The target is a Nudix hydrolase domain-containing protein from Spermatophyta.

Target sequence: MDSLPSGYRPNVGVCLINSDYQVFVASRLNVPGAWQMPQGGIEDGEDPKLAAVRELRKETGIVSAEMVAEVPKWLTYDFPPAVKTKVNRLWGGQWHGQAQKWFLMRLTKDDSEINLDNDEADVEFAEWKWANPEEVVEQAVDYKRPTYEEVMKTFAPYLNGNKISTKCKSSKW

Starting binder sequence: QFYTDEELLALVRAAEKESGISFRDFVRELYDSDDEDDRQLVEYFDYDDLKEYFLDFIEELRQ

This is the structural model for those sequences.
Amino acid sequence: MDSLPSGYRPNVGVCLINSDYQVFVASRLNVPGAWQMPQGGIEDGEDPKLAAVRELRKETGIVSAEMVAEVPKWLTYDFPPAVKTKVNRLWGGQWHGQAQKWFLMRLTKDDSEINLDNDEADVEFAEWKWANPEEVVEQAVDYKRPTYEEVMKTFAPYLNGNKISTKCKSSKW
Amino acid sequence: QFYTDEELLALVRAAEKESGISFRDFVRELYDSDDEDDRQLVEYFDYDDLKEYFLDFIEELRQ
């Protein structure tokens, strides 16, 4: 039973991998040194998988990616008091925090599609890189780290290449 | 209360033109703020959340 927890704003996150099983991360403008995977709000009535595709496209320009897997539950984090006060003023209600549905997606073309300064939205990210899963967790801001740990743990069979328990010799998905 | 990405961007651009305050500078100043609450907002809000906050900020200046 994987329903959106009551009192949480719905959000999606994308763990995007390349053919070398590296993970896409980007740093926000004016927040140097912190790296994050793409994420954003789910619009009213929107299917979370479609939201993940939309947010990936909006934030990075990437359209040539395929859905591989999902974390089977919503991962939550709470807002601190000052943030909660502002969220509730701006959007109404009694919001506790965010609930994120996480998807593993795989880039199906080379890096040429990646464009942080595209026409769909105001530029959010200053730069991007491919990182290994350990770096992704290490370089995340503190409050996102538990979520990123769970995401990396859940997707580990796909991120370790051929290290799934069967010792598969192929990089196939 | 429900904006498409295009509607939100258009509102932000209009608010920038009217006020002379850029959205990017607004976010930068929140992040550089001496007020810890402002810095937390930048960290916790997605960019669309920050755009809505910017619109609210500009509206408050009119009052």

Every structure and binding effect described here is computed rather than measured.

What happens when the starting binder receives Y47E+E52R?

Prediction: the design ranks higher and becomes the baseline. In the binder's fourth helix, E52 hydrogen-bonds to target W91; R52 instead bonds to the backbone of target L90 and lies against both residues. Arginine's long stem and polar tip may suit this patch. Binder E47 still touches target E124, despite their like charges. Neither change is tested alone, so the credit belongs to the pair.

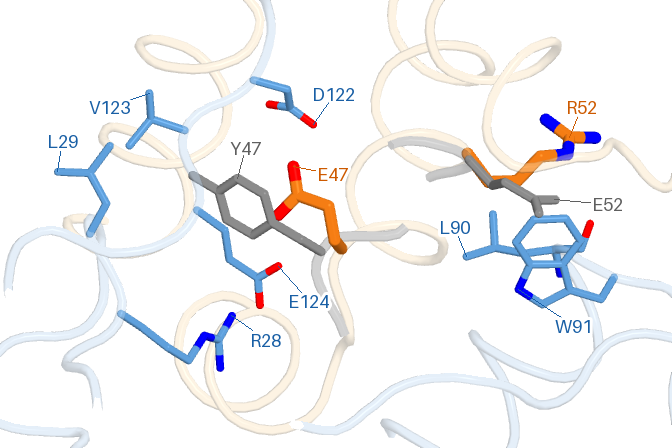
Y47E+E52R near target L90, W91, D122 and E124, with old side chains gray, new ones orange and target residues blue. Dashes in these pictures mark polar contacts in a single prediction; the text counts only contacts that most of the models share.

With that pair carried forward, what does E43R+F45P do?

Prediction: binding is modelled as weaker, and the baseline stays. Binder position 43 keeps its backbone hydrogen bonds to target R28 and Y143. In the nearby binder loop, F45 rests against target V83, K86, V87 and L90, whereas proline reaches only V83 and loses the backbone bond to target R28. Uncovering this largely nonpolar helix face is the likely cost.

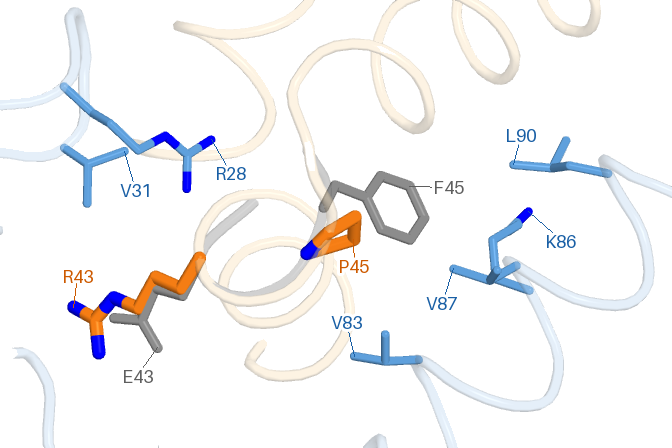
E43R+F45P with target R28, V83, K86, V87 and L90.

How does E43N+E47D compare?

Prediction: the ranking is about level, so neither change is kept. Binder N43 retains the backbone bond to target Y143 but loses the one to target R28. Binder D47, like the longer glutamate, sits beside the acidic target residues D122 and E124, leaving the charge mismatch in place.

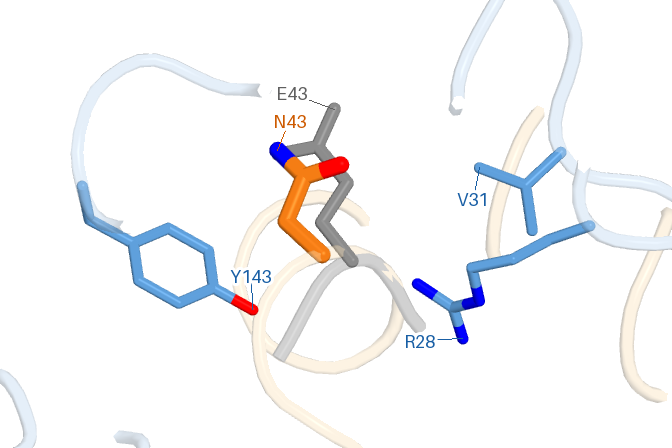
E43N beside target R28, V31 and Y143.

What if two binder arginines are replaced, in R24H+R52L?

Prediction: there is no clear gain or loss, and the baseline holds. In the second helix, H24 stays against target L29 and hydrogen-bonds to target D122. Binder L52 gives up the bond to the target L90 backbone but still covers L90 and W91, suggesting that nonpolar contact may matter more here than that bond.

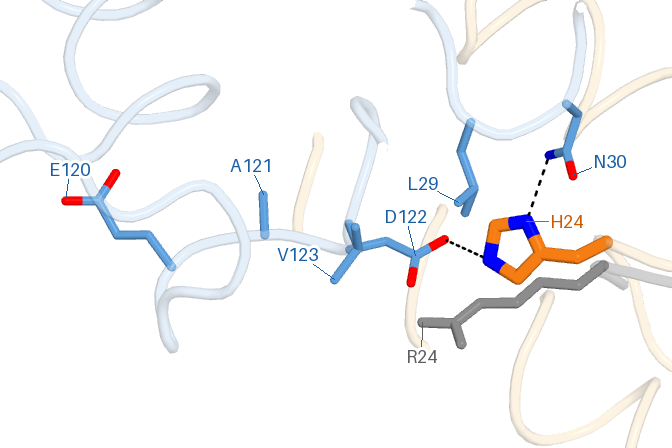
R24H near target L29, N30 and D122.

Where does L9R+R28M+F45N land?

Prediction: it scores far below the baseline. Binder R9 adds a salt bridge to target D122 and hydrogen bonds to the target backbone at D119 and E120, while binder position 28 remains peripheral. N45 bonds to target R9 but abandons the V83, K86, V87 and L90 patch. The new polar contacts apparently cannot replace the phenyl ring's packing.

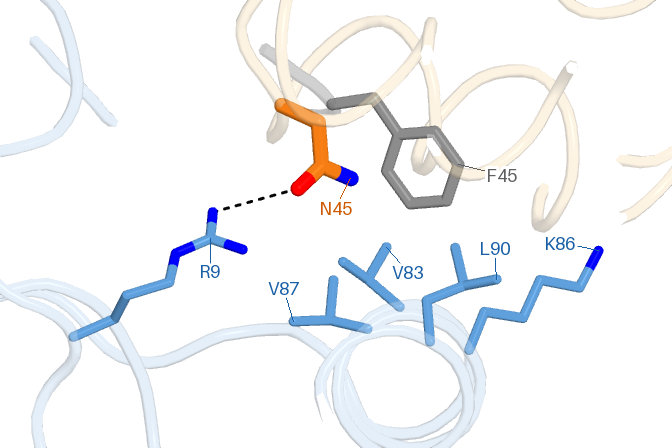
F45N with target R9, V83, K86, V87 and L90.

What should we expect from Q1K+F2I+R28Y?

Prediction: modelled binding is essentially unchanged, and the step is set aside. The binder's first two residues at most graze the target, before and after. Binder Y28 settles against target L29 and N30, where arginine only brushed N30, but added contact brings no net benefit in this combination.

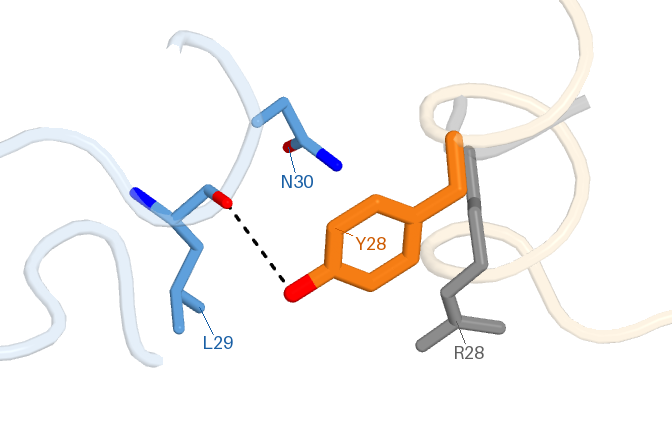
R28Y beside target L29 and N30.

How do the larger aromatic side chains of Q40F+F45W fare?

Prediction: this is a large predicted loss. Binder F40 meets target P80 and V83, as glutamine did. W45 covers the same target patch as phenylalanine, but the backbone bonds from binder positions 43 and 45 to target R28 disappear. The bulkier ring may displace the loop, although a contribution from F40 cannot be excluded.

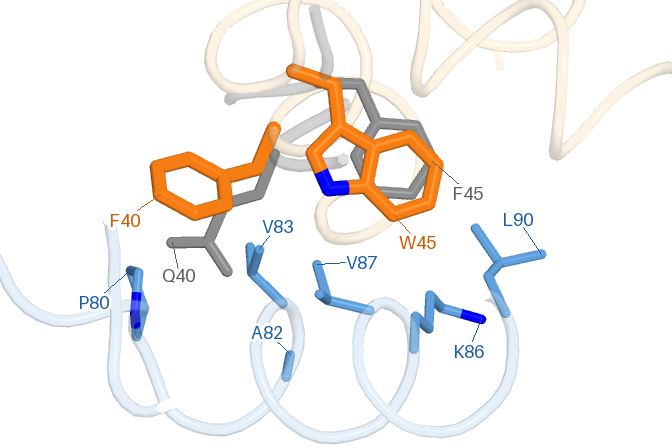
Q40F+F45W with target P80, V83, K86, V87 and L90.

What is the effect of L41H+D48L+R52F?

Prediction: the computed effect is negative. Binder H41 keeps leucine's contacts with target V83 and K86 and adds a bond to the A82 backbone. L48 largely withdraws from target W91, and F52 covers target L90 and W91 without arginine's hydrogen bond. Binder D46 also loses its salt bridge to target R9. No single cause can be picked out.

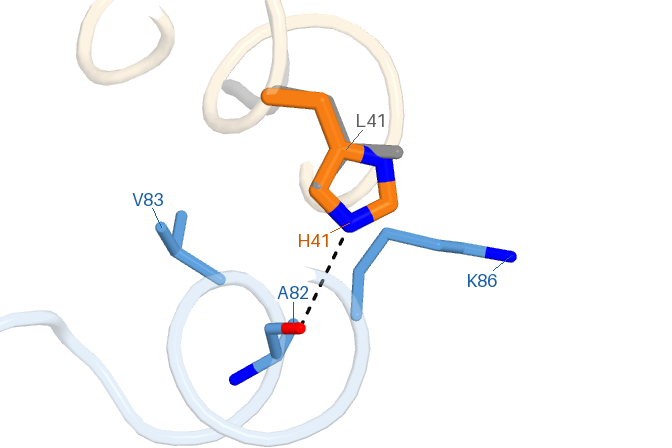
L41H near target A82, V83 and K86.

Where does V27A+F45D+D46P rank?

Prediction: it ranks far lower than the baseline. Binder A27 still touches target N30, but the loop lets go: D45 loses the nonpolar patch and the backbone bond to target R28, while P46 cannot keep the salt bridge to target R9. A carboxylate suits a greasy surface poorly, and proline may also constrain the loop.

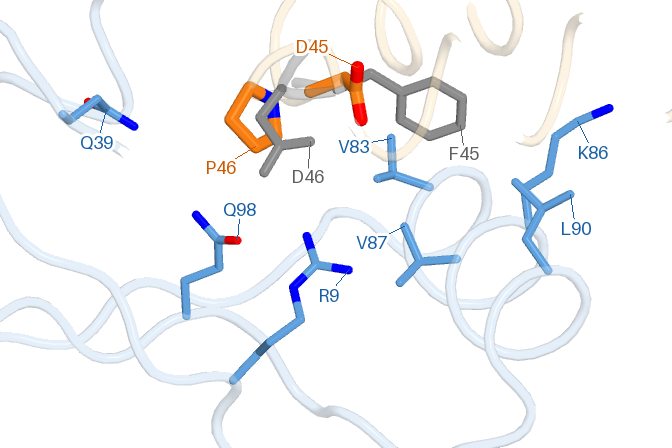
F45D+D46P with target R9, V83, K86, V87 and L90.

What follows from D5S+Y53F?

Prediction: computed binding weakens. In the binder's first helix, D5 forms salt bridges with target R54 and K58; serine replaces them with hydrogen bonds to K58 and, through its backbone, target E43. Binder F53 keeps target L90 but trades K86 for W91. Lost charge pairing is a plausible cause, though it is not isolated.

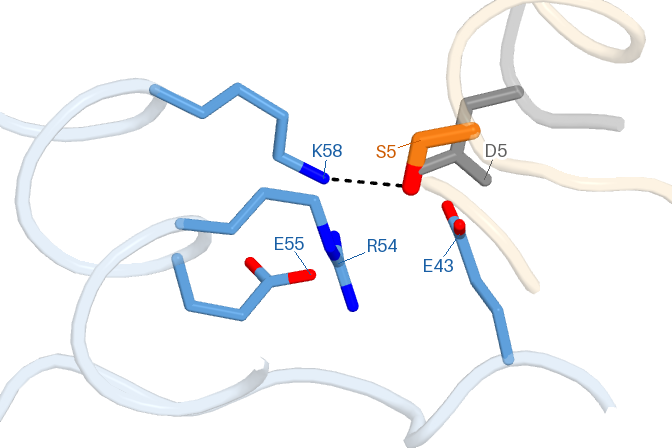
D5S among target E43, R54, E55 and K58.

How does the binder respond to Q1P+Q40L?

Prediction: the step brings a predicted gain and becomes the new baseline. Binder position 1 only skims target W91 either way. In the third helix, L40 meets target P80 and V83 just as glutamine did, and a hydrocarbon side chain may match them better. Binder Y3 and D56 also gain contact with target W91 and L90, respectively, so the benefit may be partly indirect.

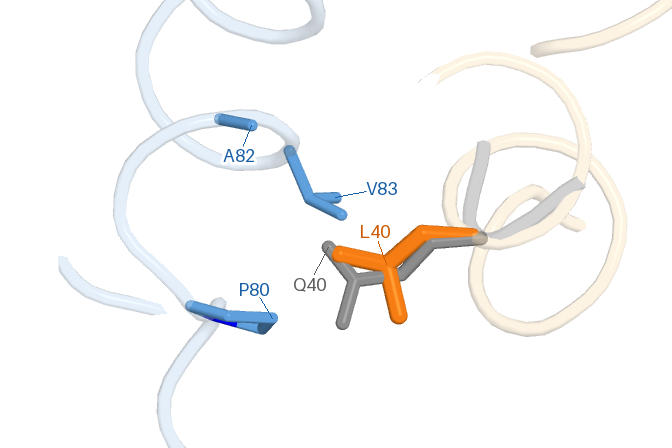
Q40L beside target P80, A82 and V83.

From this baseline, what does D37Y+R52Y do?

Prediction: the design ranks lower and is dropped. Binder Y37 makes fuller contact with target A82, but Y52 retains only target W91, losing both packing and hydrogen bonding at L90. Binder F45 also slips off target V83. These losses may outweigh the added contact.

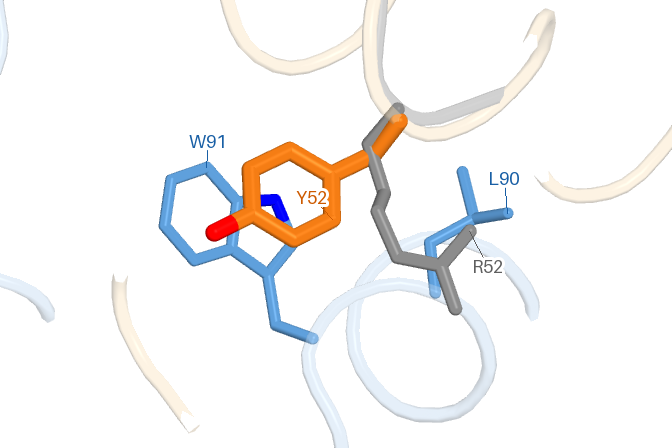
R52Y with target L90 and W91.

What about the small polar residues of D37N+F45S+D46T?

Prediction: they score below the baseline. Binder N37 moves against target A82, and S45 preserves the backbone bond to target R28. However, serine is too small to cover the nonpolar patch, and T46 loses the salt bridge to target R9. The backbone bond alone seems insufficient for this loop.

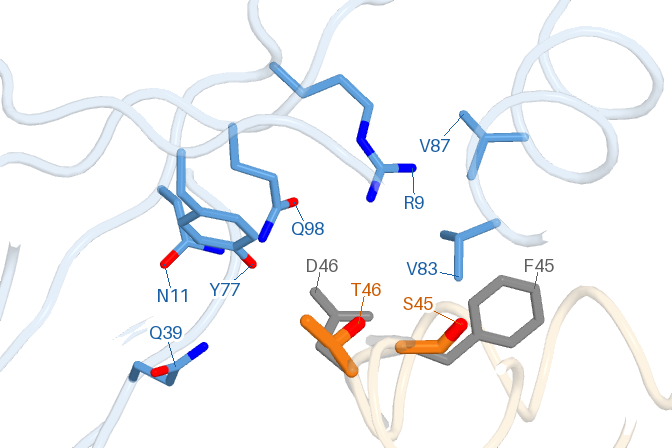
F45S+D46T near target R9, Q39, Y77, V83 and V87.

What comes of F2L+R24Y+D56G?

Prediction: modelled binding is much weaker. Binder L2 picks up contact with target D44. Y24 stays against target L29 but loses arginine's hydrogen bond to N30 and salt bridge to D122. Binder G56 loses the salt bridge to target R89 and the contact with L90, and glycine may also destabilize the fourth helix. Either site could account for the drop.

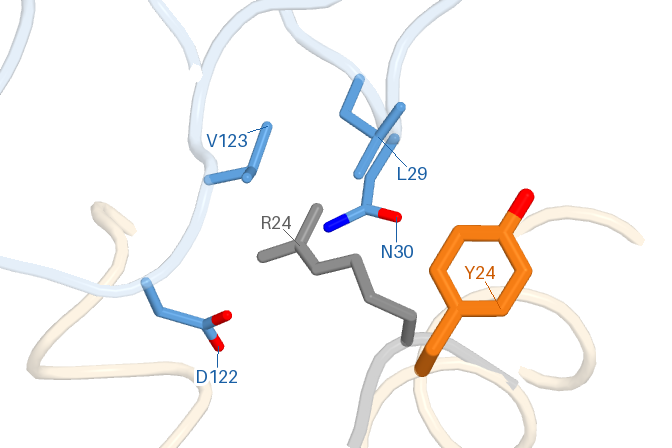
R24Y beside target L29, N30 and D122.

Does P1R+L40V+L41Y move the ranking?

Prediction: it scores about the same, and the baseline is retained. Binder position 1 remains marginal. The shorter V40 loses target P80 and scarcely reaches V83, while Y41 keeps leucine's contacts with target V83 and K86. Position 41 appears to have room for a ring, and close packing at 40 may be dispensable.

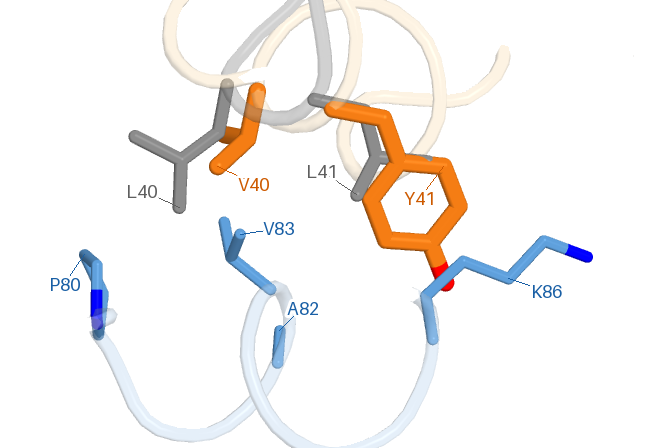
L40V+L41Y with target P80, A82, V83 and K86.

How does T4R+R24A+V42I score?

Prediction: the computed effect is roughly neutral, so nothing carries forward. Binder R4 loses contact with target E43, and A24 gives up target L29, N30 and D122. I42 keeps its backbone bond to target R28 and adds contact with V31. Unless that addition masks a cost, binder R24 is expendable, which points toward D56G in the earlier F2L+R24Y+D56G loss.

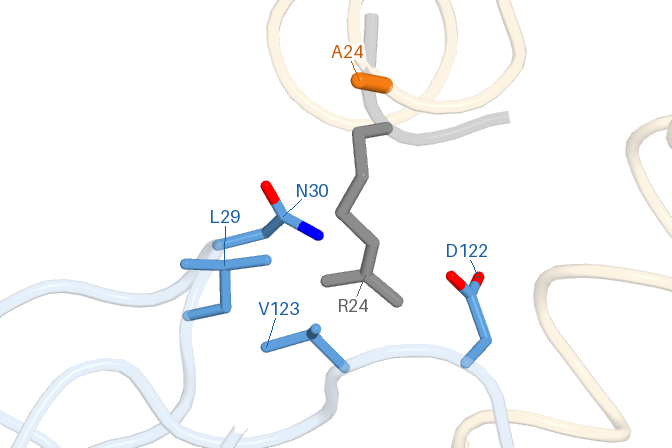
R24A near target L29, N30 and D122.

What does F2N+L41F+V42F produce?

Prediction: computed binding is stronger, and this becomes the baseline. Binder position 2 has no lasting target contact either way. In the third helix, F41 adds target A82 to V83 and K86, while F42 keeps its backbone bond to target R28 and now lies against R28 and V31. The rings plausibly fill the interface better, even as binder L40 loses its contacts, but their separate contributions are unknown.

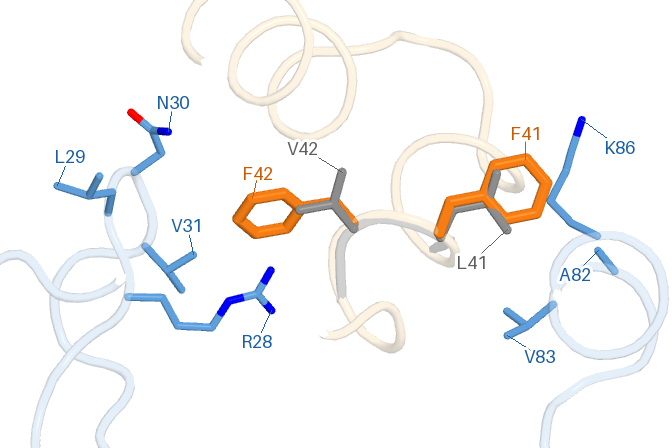
L41F+V42F with target R28, V31, A82, V83 and K86.

That design is the best overall. It carries Q1P+F2N+Q40L+L41F+V42F+Y47E+E52R, ranks far higher than the start, and has a confidently predicted interface.

Final binder sequence: PNYTDEELLALVRAAEKESGISFRDFVRELYDSDDEDDRLFFEYFDEDDLKRYFLDFIEELRQ

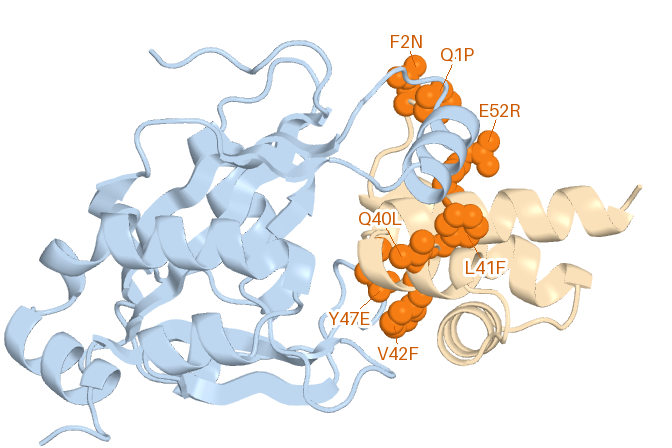
The whole final complex, with the target pale blue, the binder pale orange and side chains that differ from the start as orange spheres.

What, then, does this target want from a binder? The predictions favor an aromatic center: binder F45 against target V83, K86, V87 and L90, supported by F41 on the same target helix and F42 against target R28 and V31. Binder Y44, never varied, contacts target Y77, P80, V83 and Y143, while the neighboring binder backbone bonds to target R28 and Y143.

Around that center, the favored designs keep acidic binder residues facing basic target residues: D5 with R54 and K58, D49 with R9, and D56 with R89. At binder position 52, arginine or leucine can cover target L90 and W91, whereas the steps placing a ring there rank lower.

Because the changes come in groups, these assignments are inferences. The predictions argue against removing the charge at binder position 5 or placing glycine at 56, and most consistently against replacing F45: every step that does so ranks lower, whether the substitute is smaller, polar, charged or a larger ring.